Antibody designs against a DUF2384 protein

The target is a DUF2384 domain-containing protein from Cytophagales: MEITVRVEDSEGPFLMELLRKFSFVQDVKQNQSSIASQIDVLWQQKASKLFETRKDFDSWLKNPNQAIDKRIPVDLLSEDGGFEVVTKLMGRLEHGIMA

The starting Fv, with heavy (HC) and light (LC) chains each numbered sequentially: VH: QVQLVQSGAEVKKPGSSVKVSCKASGYNFTIFRMHWVRQAPGQGLEWIGYINPGSGSIEYNQKFKDKATITADESTNTAYMELSSLRSEDTAVYYCARGLGLRSYWGQGTLVTVSS VL: DIQMTQSPSTLSASVGDRVTITCSASSSVGYLHWYQQKPGKAPKLLIYTVSNLQSGVPARFSGSGSGTEFTLTISSLQPDDFATYYCHQLDDDSSTFGQGTKVEVK

Structure prediction before any mutation:
């Protein structure tokens, strides 16, 4: 299970250090951009030309997707390489392929 | 290639009902809204409502909330609109449309004529 | 619901004329589109999201506006442009067409 949290910039290093002390925490990573920022980038660059409204895009991001084994696209944005996977899914959608 | 093929023209008596179908092909049926729009003879376009087959979202123009029922069958990639308690004022061409902006595709239209 | 009012309802014009159609919304809209429709045909998208020209639409068509006031302009009317034009708003939960503007031969 992966958990993503939003914290104030000044508290980030402390929280990351604290989380690394638990034996059941496998990996702690800092995203260079927030998930909200990544969603806005995806909307501005591609999704606004695919989805009829922002609501439809947000819904698509939050629902299980068969093309990625029922994983949820928004959850992938917190993983390494997830942005590229979501971008590729939208590329398939643009060409009429199931995403 | 995206296609929307609607069921054929219908002639109905007042008080009856009709179910118009819209079969979609060439795209992922669950991603895009399917809208229904009508146009009475010589009149403008009226939005009836939409269904998003993937999310299950359905919305109606308040004018049609008690007149129209919009459904979708994911297994056949087909959207439906049923009109109840038909009156002569319901005589119109009924269109299905995948989206109403960029990337919109429209069906050919289905004429529903209501006459006694 | 958002109400969309077009002006004028009918417009008589000659080839070469500059044509302007306005659309007024009762409140701020989500997405504003313009459609062209000829008799017996489904509507055809001309402009999406206020000012973006749809692929294959001639450059003489343009859109502008913000808030509640929007304009479709045809810079030099051509014979193919005699048709009915609709403004259209879309948001998360609703959609509304204007009543239409018929552009006809003077």
């Amino acid at each position: 299970m992966e958990i993503t949290v939003r914290v104030e910039d000044s508290e980030g290093p402390f929280l990351m250090e604290l989380l690394r002390k638990f034996s059941f925490v496998q990996d702690v990573k800092q995203n260079q951009s927030s998930i909200a920022s990544q969603i806005d980038v995806l909307w501005q660059q591609k999704a606004s030309k695919l989805f009829e409204t922002r609501k439809d895009f947000d819904s698509w991001l939050k629902n299980p997707n068969q093309a990625i084994d029922k994983r949820i696209p928004v959850d992938l944005l917190s993983e390494d390489g997830g942005f590229e996977v979501v971008t590729k899914l939208m590329g398939r959608l643009e060409h009429g392929i199931m995403a | 290639q995206v296609q929307l093929v609607q069921s054929g023209a219908e002639v109905k008596k007042p008080g009856s009902s009709v179910k118009v179908s819209c079969k979609a092909s060439g795209y992922n049926f669950t991603i895009f809204r399917m809208h229904w729009v009508r146009q009475a003879p010589g009149q403008g376009l009226e939005w009836i409502g939409y269904i998003n087959p993937g999310s299950g979202s359905i919305e109606y123009n308040q004018k049609f909330k008690d007149k129209a029922t919009i459904t979708a069958d994911e297994s056949t990639n087909t959207a439906y609109m049923e009109l109840s308690s038909l009156r002569s004022e319901d005589t119109a061409v009924y269109y299905c449309a995948r989206g109403l902006g960029l990337r919109s595709y429209w069906g050919q239209g289905t004429l529903v004529t209501v006459s006694s | 619901d958002i109400q969309m009012t077009q002006s004028p309802s009918t417009l008589s014009a000659s080839v070469g004329d500059r044509v302007t159609i306005t659309c007024s919304a009762s409140s701020s809209v989500g997405y504003l589109h313009w459609y062209q429709q000829k008799p017996g045909k489904a509507p055809k998208l001309l402009i999406y999201t206020v000012s973006n020209l749809q692929s294959g639409v001639p450059a003489r068509f343009s859109g502008s506006g913000s808030g509640t006031e929007f304009t479709l302009t045809i810079s030099s009317l051509q014979p193919d442009d005699f048709a009915t034009y609709y403004c259209h708003q879309l948001d998360d939960d609703s959609s509304t067409f204007g009543q239409g503007t018929k552009v006809e031969v003077k």

Nothing here comes from an assay: all structures and effects on binding are a model's predictions.

Design 1. Q: What does HC Arg33His in CDR-H1 do?
A: It ranks far lower than the starting parent. The arginine lies against target Glu52 and forms a salt bridge with target Asp56, whereas the variant has no reliable pose. Histidine, shorter and mostly neutral, probably cannot serve this acidic patch.

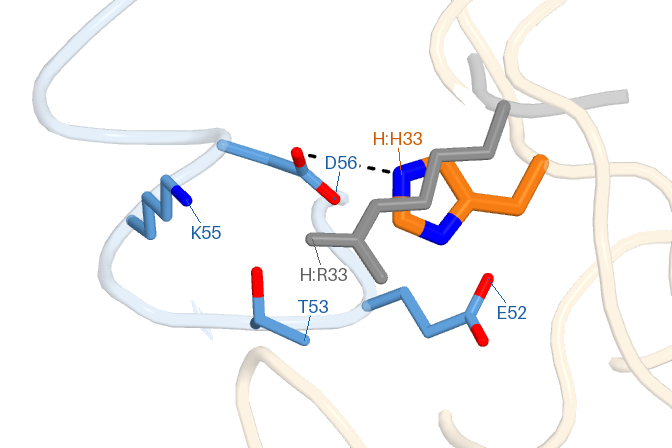
HC Arg33His, with the old side chain gray, the new one orange, and target Glu52, Thr53, Lys55 and Asp56 blue. Each close-up shows one of several predicted models, with close polar atoms joined by dashes; some don't hold up in repeat predictions, and the text doesn't count them.

Design 2. Q: How does HC Arg103Asn in CDR-H3 fare?
A: It ranks about level with the parent, which stays. Asparagine keeps the hydrogen bond to the target's Lys49 backbone but gives up packing with Leu50 and a salt bridge to Glu94, suggesting those two are dispensable.

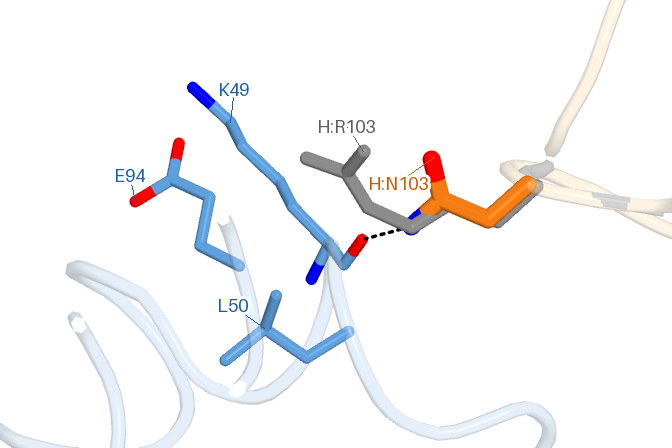
HC Arg103Asn with target Lys49, Leu50 and Glu94.

Design 3. Q: What if HC Ser57Arg in CDR-H2 joins LC Tyr31Asn in CDR-L1?
A: The pair comes out far behind in the prediction and cannot be placed confidently. In the parent, the serine grazes target Lys55, while the tyrosine rests on target Trp43 and Thr53 and hydrogen-bonds to the Arg54 backbone. Either losing the ring or putting positive charge near the lysine could be responsible.

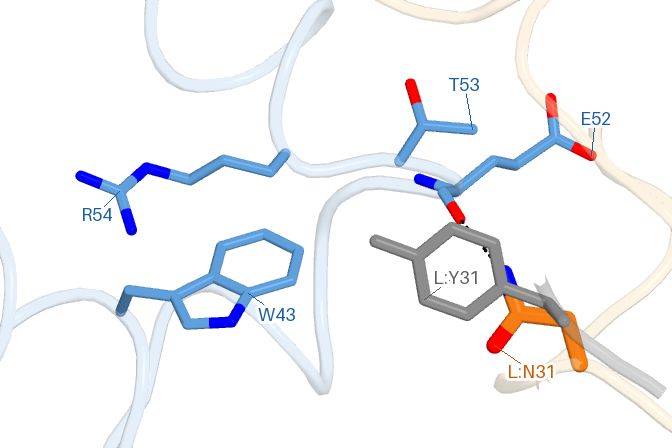
LC Tyr31Asn with target Trp43, Thr53 and Arg54.

Design 4. Q: What follows from HC Arg103Gly?
A: The design ranks lower, with an uncertain pose. Glycine has no side chain to bond with the target's Lys49 backbone, which may be why it falls short of both arginine and asparagine. It may also loosen the loop.

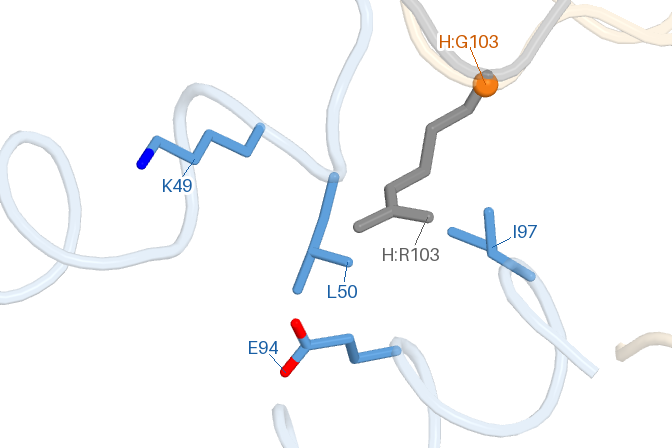
HC Arg103Gly with target Lys49, Leu50, Glu94 and Ile97.

Design 5. Q: How does HC Ser57Asp compare?
A: This swap is expected to enhance affinity and is carried forward. Where serine only brushes target Lys55, aspartate hydrogen-bonds to target Ser59, and HC Glu59 gains a salt bridge to that lysine. An acidic group seems to suit this polar stretch of helix.

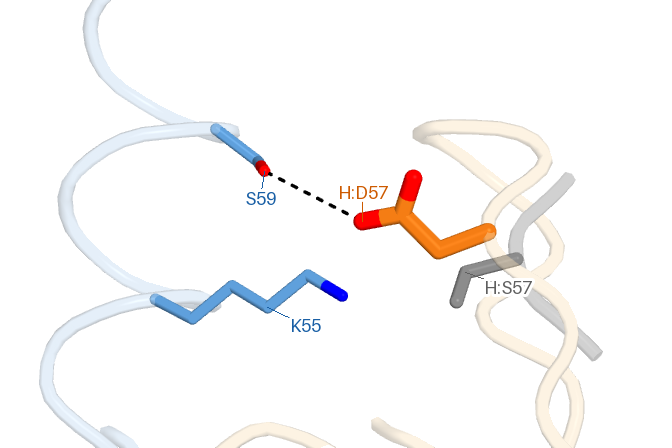
HC Ser57Asp with target Lys55 and Ser59.

Design 6. Q: What happens with HC Tyr27Thr in CDR-H1?
A: It ranks far lower, and no dependable pose emerges. The tyrosine hardly reaches target Gly96, so contacts do not explain the drop. Its ring may support the antibody's own loop.

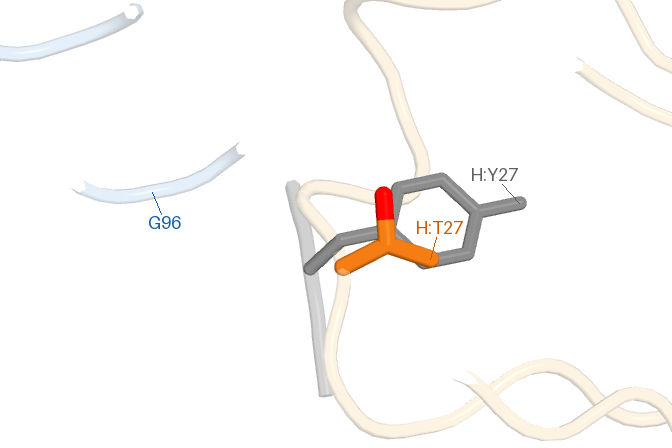
HC Tyr27Thr overlaid on the parent's pose, with target Gly96.

Design 7. Q: What about HC Leu100Phe in CDR-H3 with LC Leu90Gly in CDR-L3?
A: Together they are expected to reduce affinity. The backbone hydrogen bond from HC position 100 to target Glu52 fades to a glancing contact, and LC position 90 stops packing against target Glu52 and Thr53. Both swaps affect the same target loop, so their shares cannot be separated.

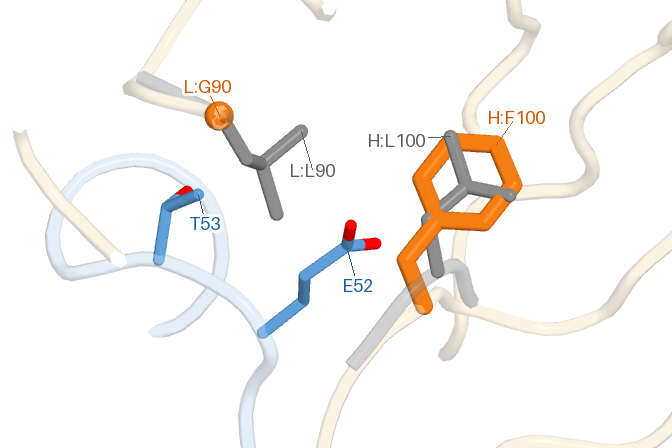
LC Leu90Gly and HC Leu100Phe with target Glu52 and Thr53.

Design 8. Q: What do HC Ile31Leu and HC Phe32Leu do in CDR-H1?
A: They come out ahead in the prediction, giving a new parent. HC position 31 extends its contact from target Leu93 to Gly96 and Ile97 as well, while position 32 stays against Ile97. HC Arg98 gains a hydrogen bond to the backbone of target Ile97. The leucines may fit this nonpolar helical surface better, though neither is tested alone.

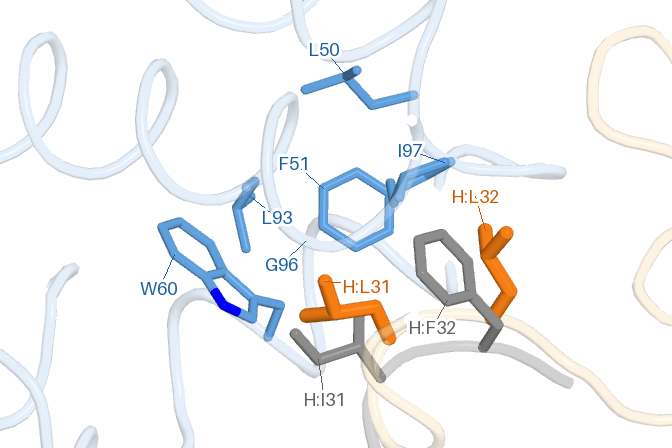
HC Ile31Leu and Phe32Leu with target Phe51, Leu93, Gly96 and Ile97.

Design 9. Q: What comes of combining HC Asn28Leu, HC Ser55Asp, HC Arg103Asn and LC Tyr31Pro?
A: The combination ranks higher, and all four are kept. HC Asn103 bonds to the backbones of target Lys49 and Leu50, where arginine bonds only to the first, and keeps touching Ile97 but not Met98. In CDR-H2, HC Asp55 turns a faint contact with target Ser59 into a hydrogen bond. HC Asp57 leaves that serine and replaces HC Glu59 in the salt bridge to target Lys55. HC Leu31 also gains contact with target Phe51.

These gains apparently outweigh the costs. HC position 28 loses its packing and backbone bond with target Gly96 and only skims Leu93, LC position 31 lets go of target Thr53, and HC Arg33 nears the like charge of target Lys55. No single swap can take the credit.

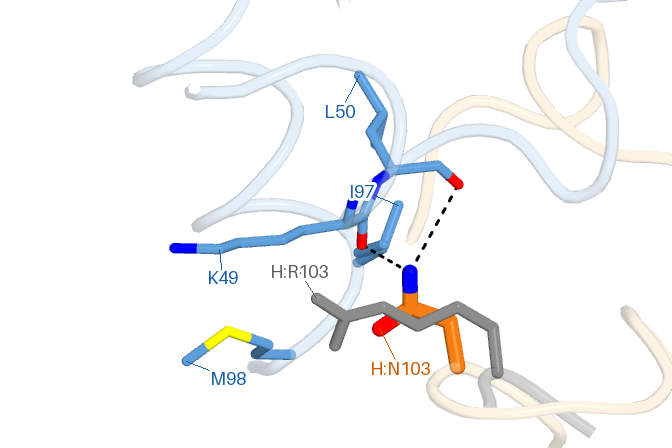
HC Arg103Asn with target Lys49, Leu50, Ile97 and Met98.

Design 10. Q: Where does HC Tyr50Asp in CDR-H2 land?
A: Far behind the parent in the prediction, without a trustworthy pose. The tyrosine hydrogen-bonds to target Lys55. Aspartate offers a complementary charge, but is probably too short to reach or to fill the ring's space.

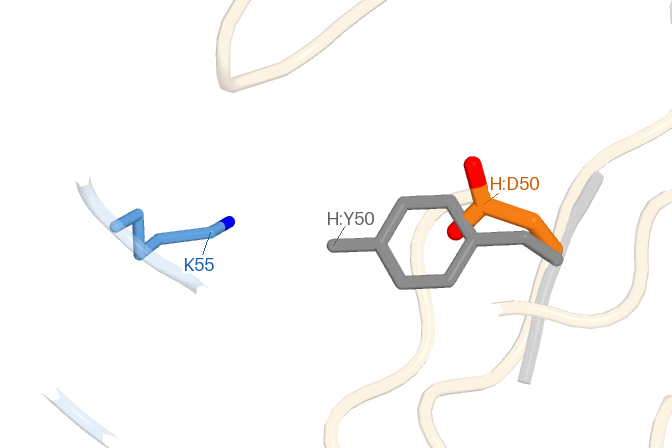
HC Tyr50Asp with target Lys55.

Design 11. Q: What is the effect of HC Leu100Tyr?
A: It is expected to reduce affinity sharply. The backbone bond to target Glu52 survives, but HC Arg33 no longer packs against that glutamate, and HC Arg98 loses its bond and packing with target Ile97. The bulky ring may displace its neighbours, consistent with the earlier design containing phenylalanine here.

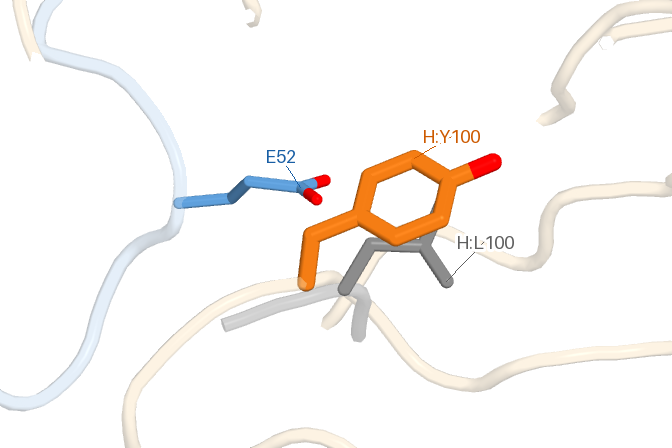
HC Leu100Tyr with target Glu52.

Design 12. Q: And HC Gly99Ser in CDR-H3?
A: It ranks higher and becomes the parent. Glycine scarcely meets target Glu52, whereas serine nestles against it, plausibly filling a small gap.

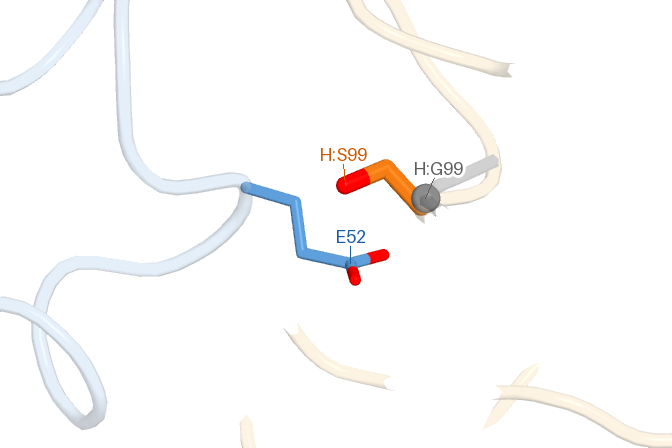
HC Gly99Ser with target Glu52.

Design 13. Q: How do HC Leu31Phe, His35Arg, Tyr50Gln and Asn103Trp fare together?
A: They rank far lower, leaving the pose unresolved. In the parent, the leucine contacts target Phe51 and Leu93, while the other three hydrogen-bond to target Glu52, Lys55 and the Lys49–Leu50 backbone, respectively. Crowding and lost bonds are plausible causes, but this design cannot single out a swap.

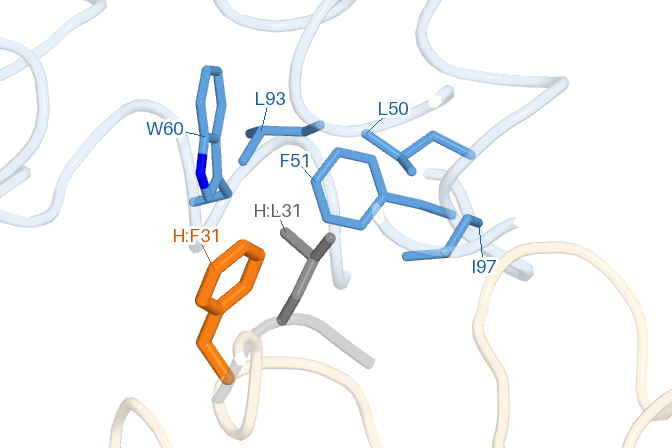
HC Leu31Phe overlaid on the parent's pose, with target Phe51, Leu93 and Ile97.

Design 14. Q: What if HC Arg33Pro accompanies HC Ser99Thr?
A: The prediction puts the pair far behind, with no settled pose. Both original residues touch target Glu52, and the arginine also bonds to target Thr53 and pairs with Asp56. Proline cannot supply those polar side-chain contacts and may distort the loop, though threonine could contribute too.

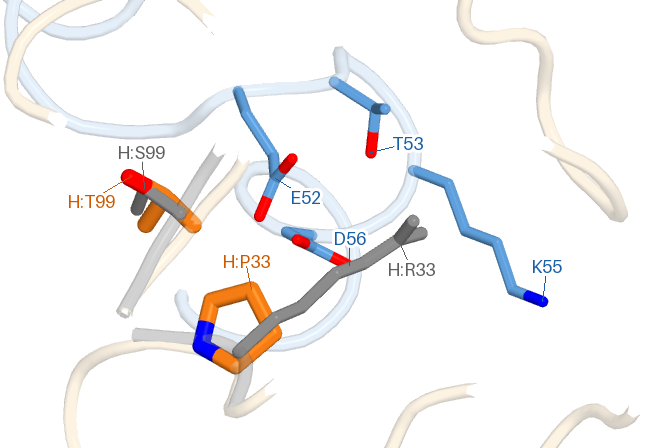
HC Arg33Pro and Ser99Thr overlaid on the parent's pose, with target Glu52, Thr53 and Asp56.

Design 15. Q: What does HC His35Arg in CDR-H1 do alone?
A: A large reduction in affinity is expected. Histidine packs against and hydrogen-bonds to target Glu52, while the variant cannot be reliably placed. Despite its attractive charge, arginine is probably too long for the site.

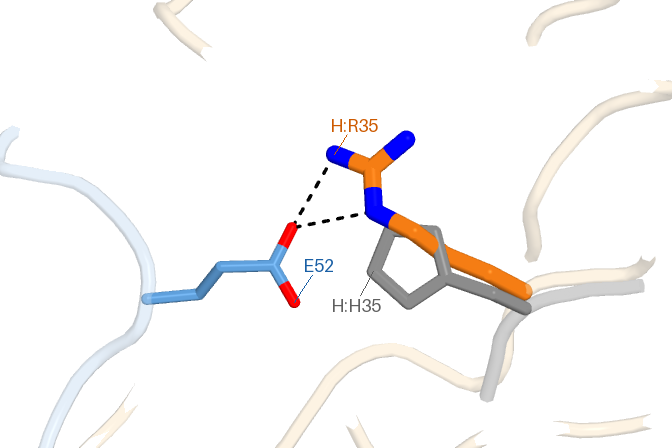
HC His35Arg with target Glu52.

Design 16. Q: How does HC Ser99Thr fare alone?
A: It ranks lower. Threonine still meets target Glu52, but HC Arg33 loses its packing there, as do HC Tyr27 and Arg98 at target Ile97. The extra methyl group seems to nudge the interface out of alignment. The steeper fall in design 14 points to an added cost from proline.

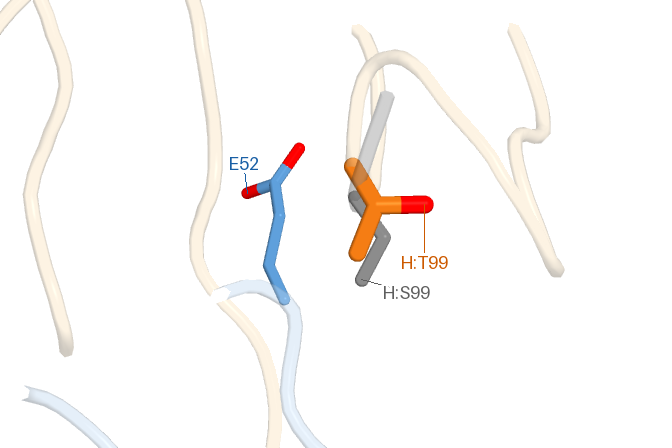
HC Ser99Thr with target Glu52.

Design 12 is the best overall, ranking far higher than the start, with a confidently predicted interface. It carries HC Asn28Leu, Ile31Leu, Phe32Leu, Ser55Asp, Ser57Asp, Gly99Ser and Arg103Asn, plus LC Tyr31Pro: VH: QVQLVQSGAEVKKPGSSVKVSCKASGYLFTLLRMHWVRQAPGQGLEWIGYINPGDGDIEYNQKFKDKATITADESTNTAYMELSSLRSEDTAVYYCARSLGLNSYWGQGTLVTVSS VL: DIQMTQSPSTLSASVGDRVTITCSASSSVGPLHWYQQKPGKAPKLLIYTVSNLQSGVPARFSGSGSGTEFTLTISSLQPDDFATYYCHQLDDDSSTFGQGTKVEVK

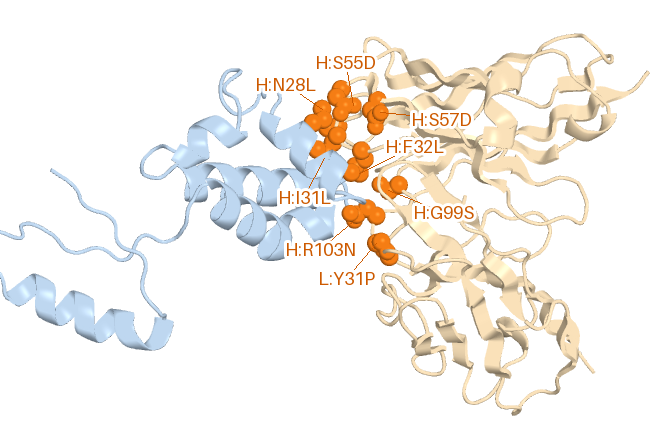
The final complex, with the target pale blue, the binder pale orange and side chains that differ from the start as orange spheres.

Q: What does this target want from a binder?
A: The predictions favor a close fit around the target's Glu52 loop, supplied by HC His35, a small HC Ser99, the HC Leu100 backbone and LC Leu90, with HC Arg33 also pairing with target Asp56. Near target Lys55 and Ser59, they favor acidic side chains (HC Asp55 and Asp57, alongside the unchanged LC Asp92 and Asp93) and the reach of HC Tyr50. The target's nonpolar Phe51, Leu93 and Ile97 are met by HC Leu31, Leu32 and Tyr27, while HC Arg98 and Asn103 hydrogen-bond to the target backbone.

On the HC, the predictions argue against replacing Arg33 or His35, trading Tyr27 or Tyr50 for short side chains, and placing threonine at 99, aromatic rings at 100 or glycine at 103. A complementary charge appears to help only where the side chain also fits.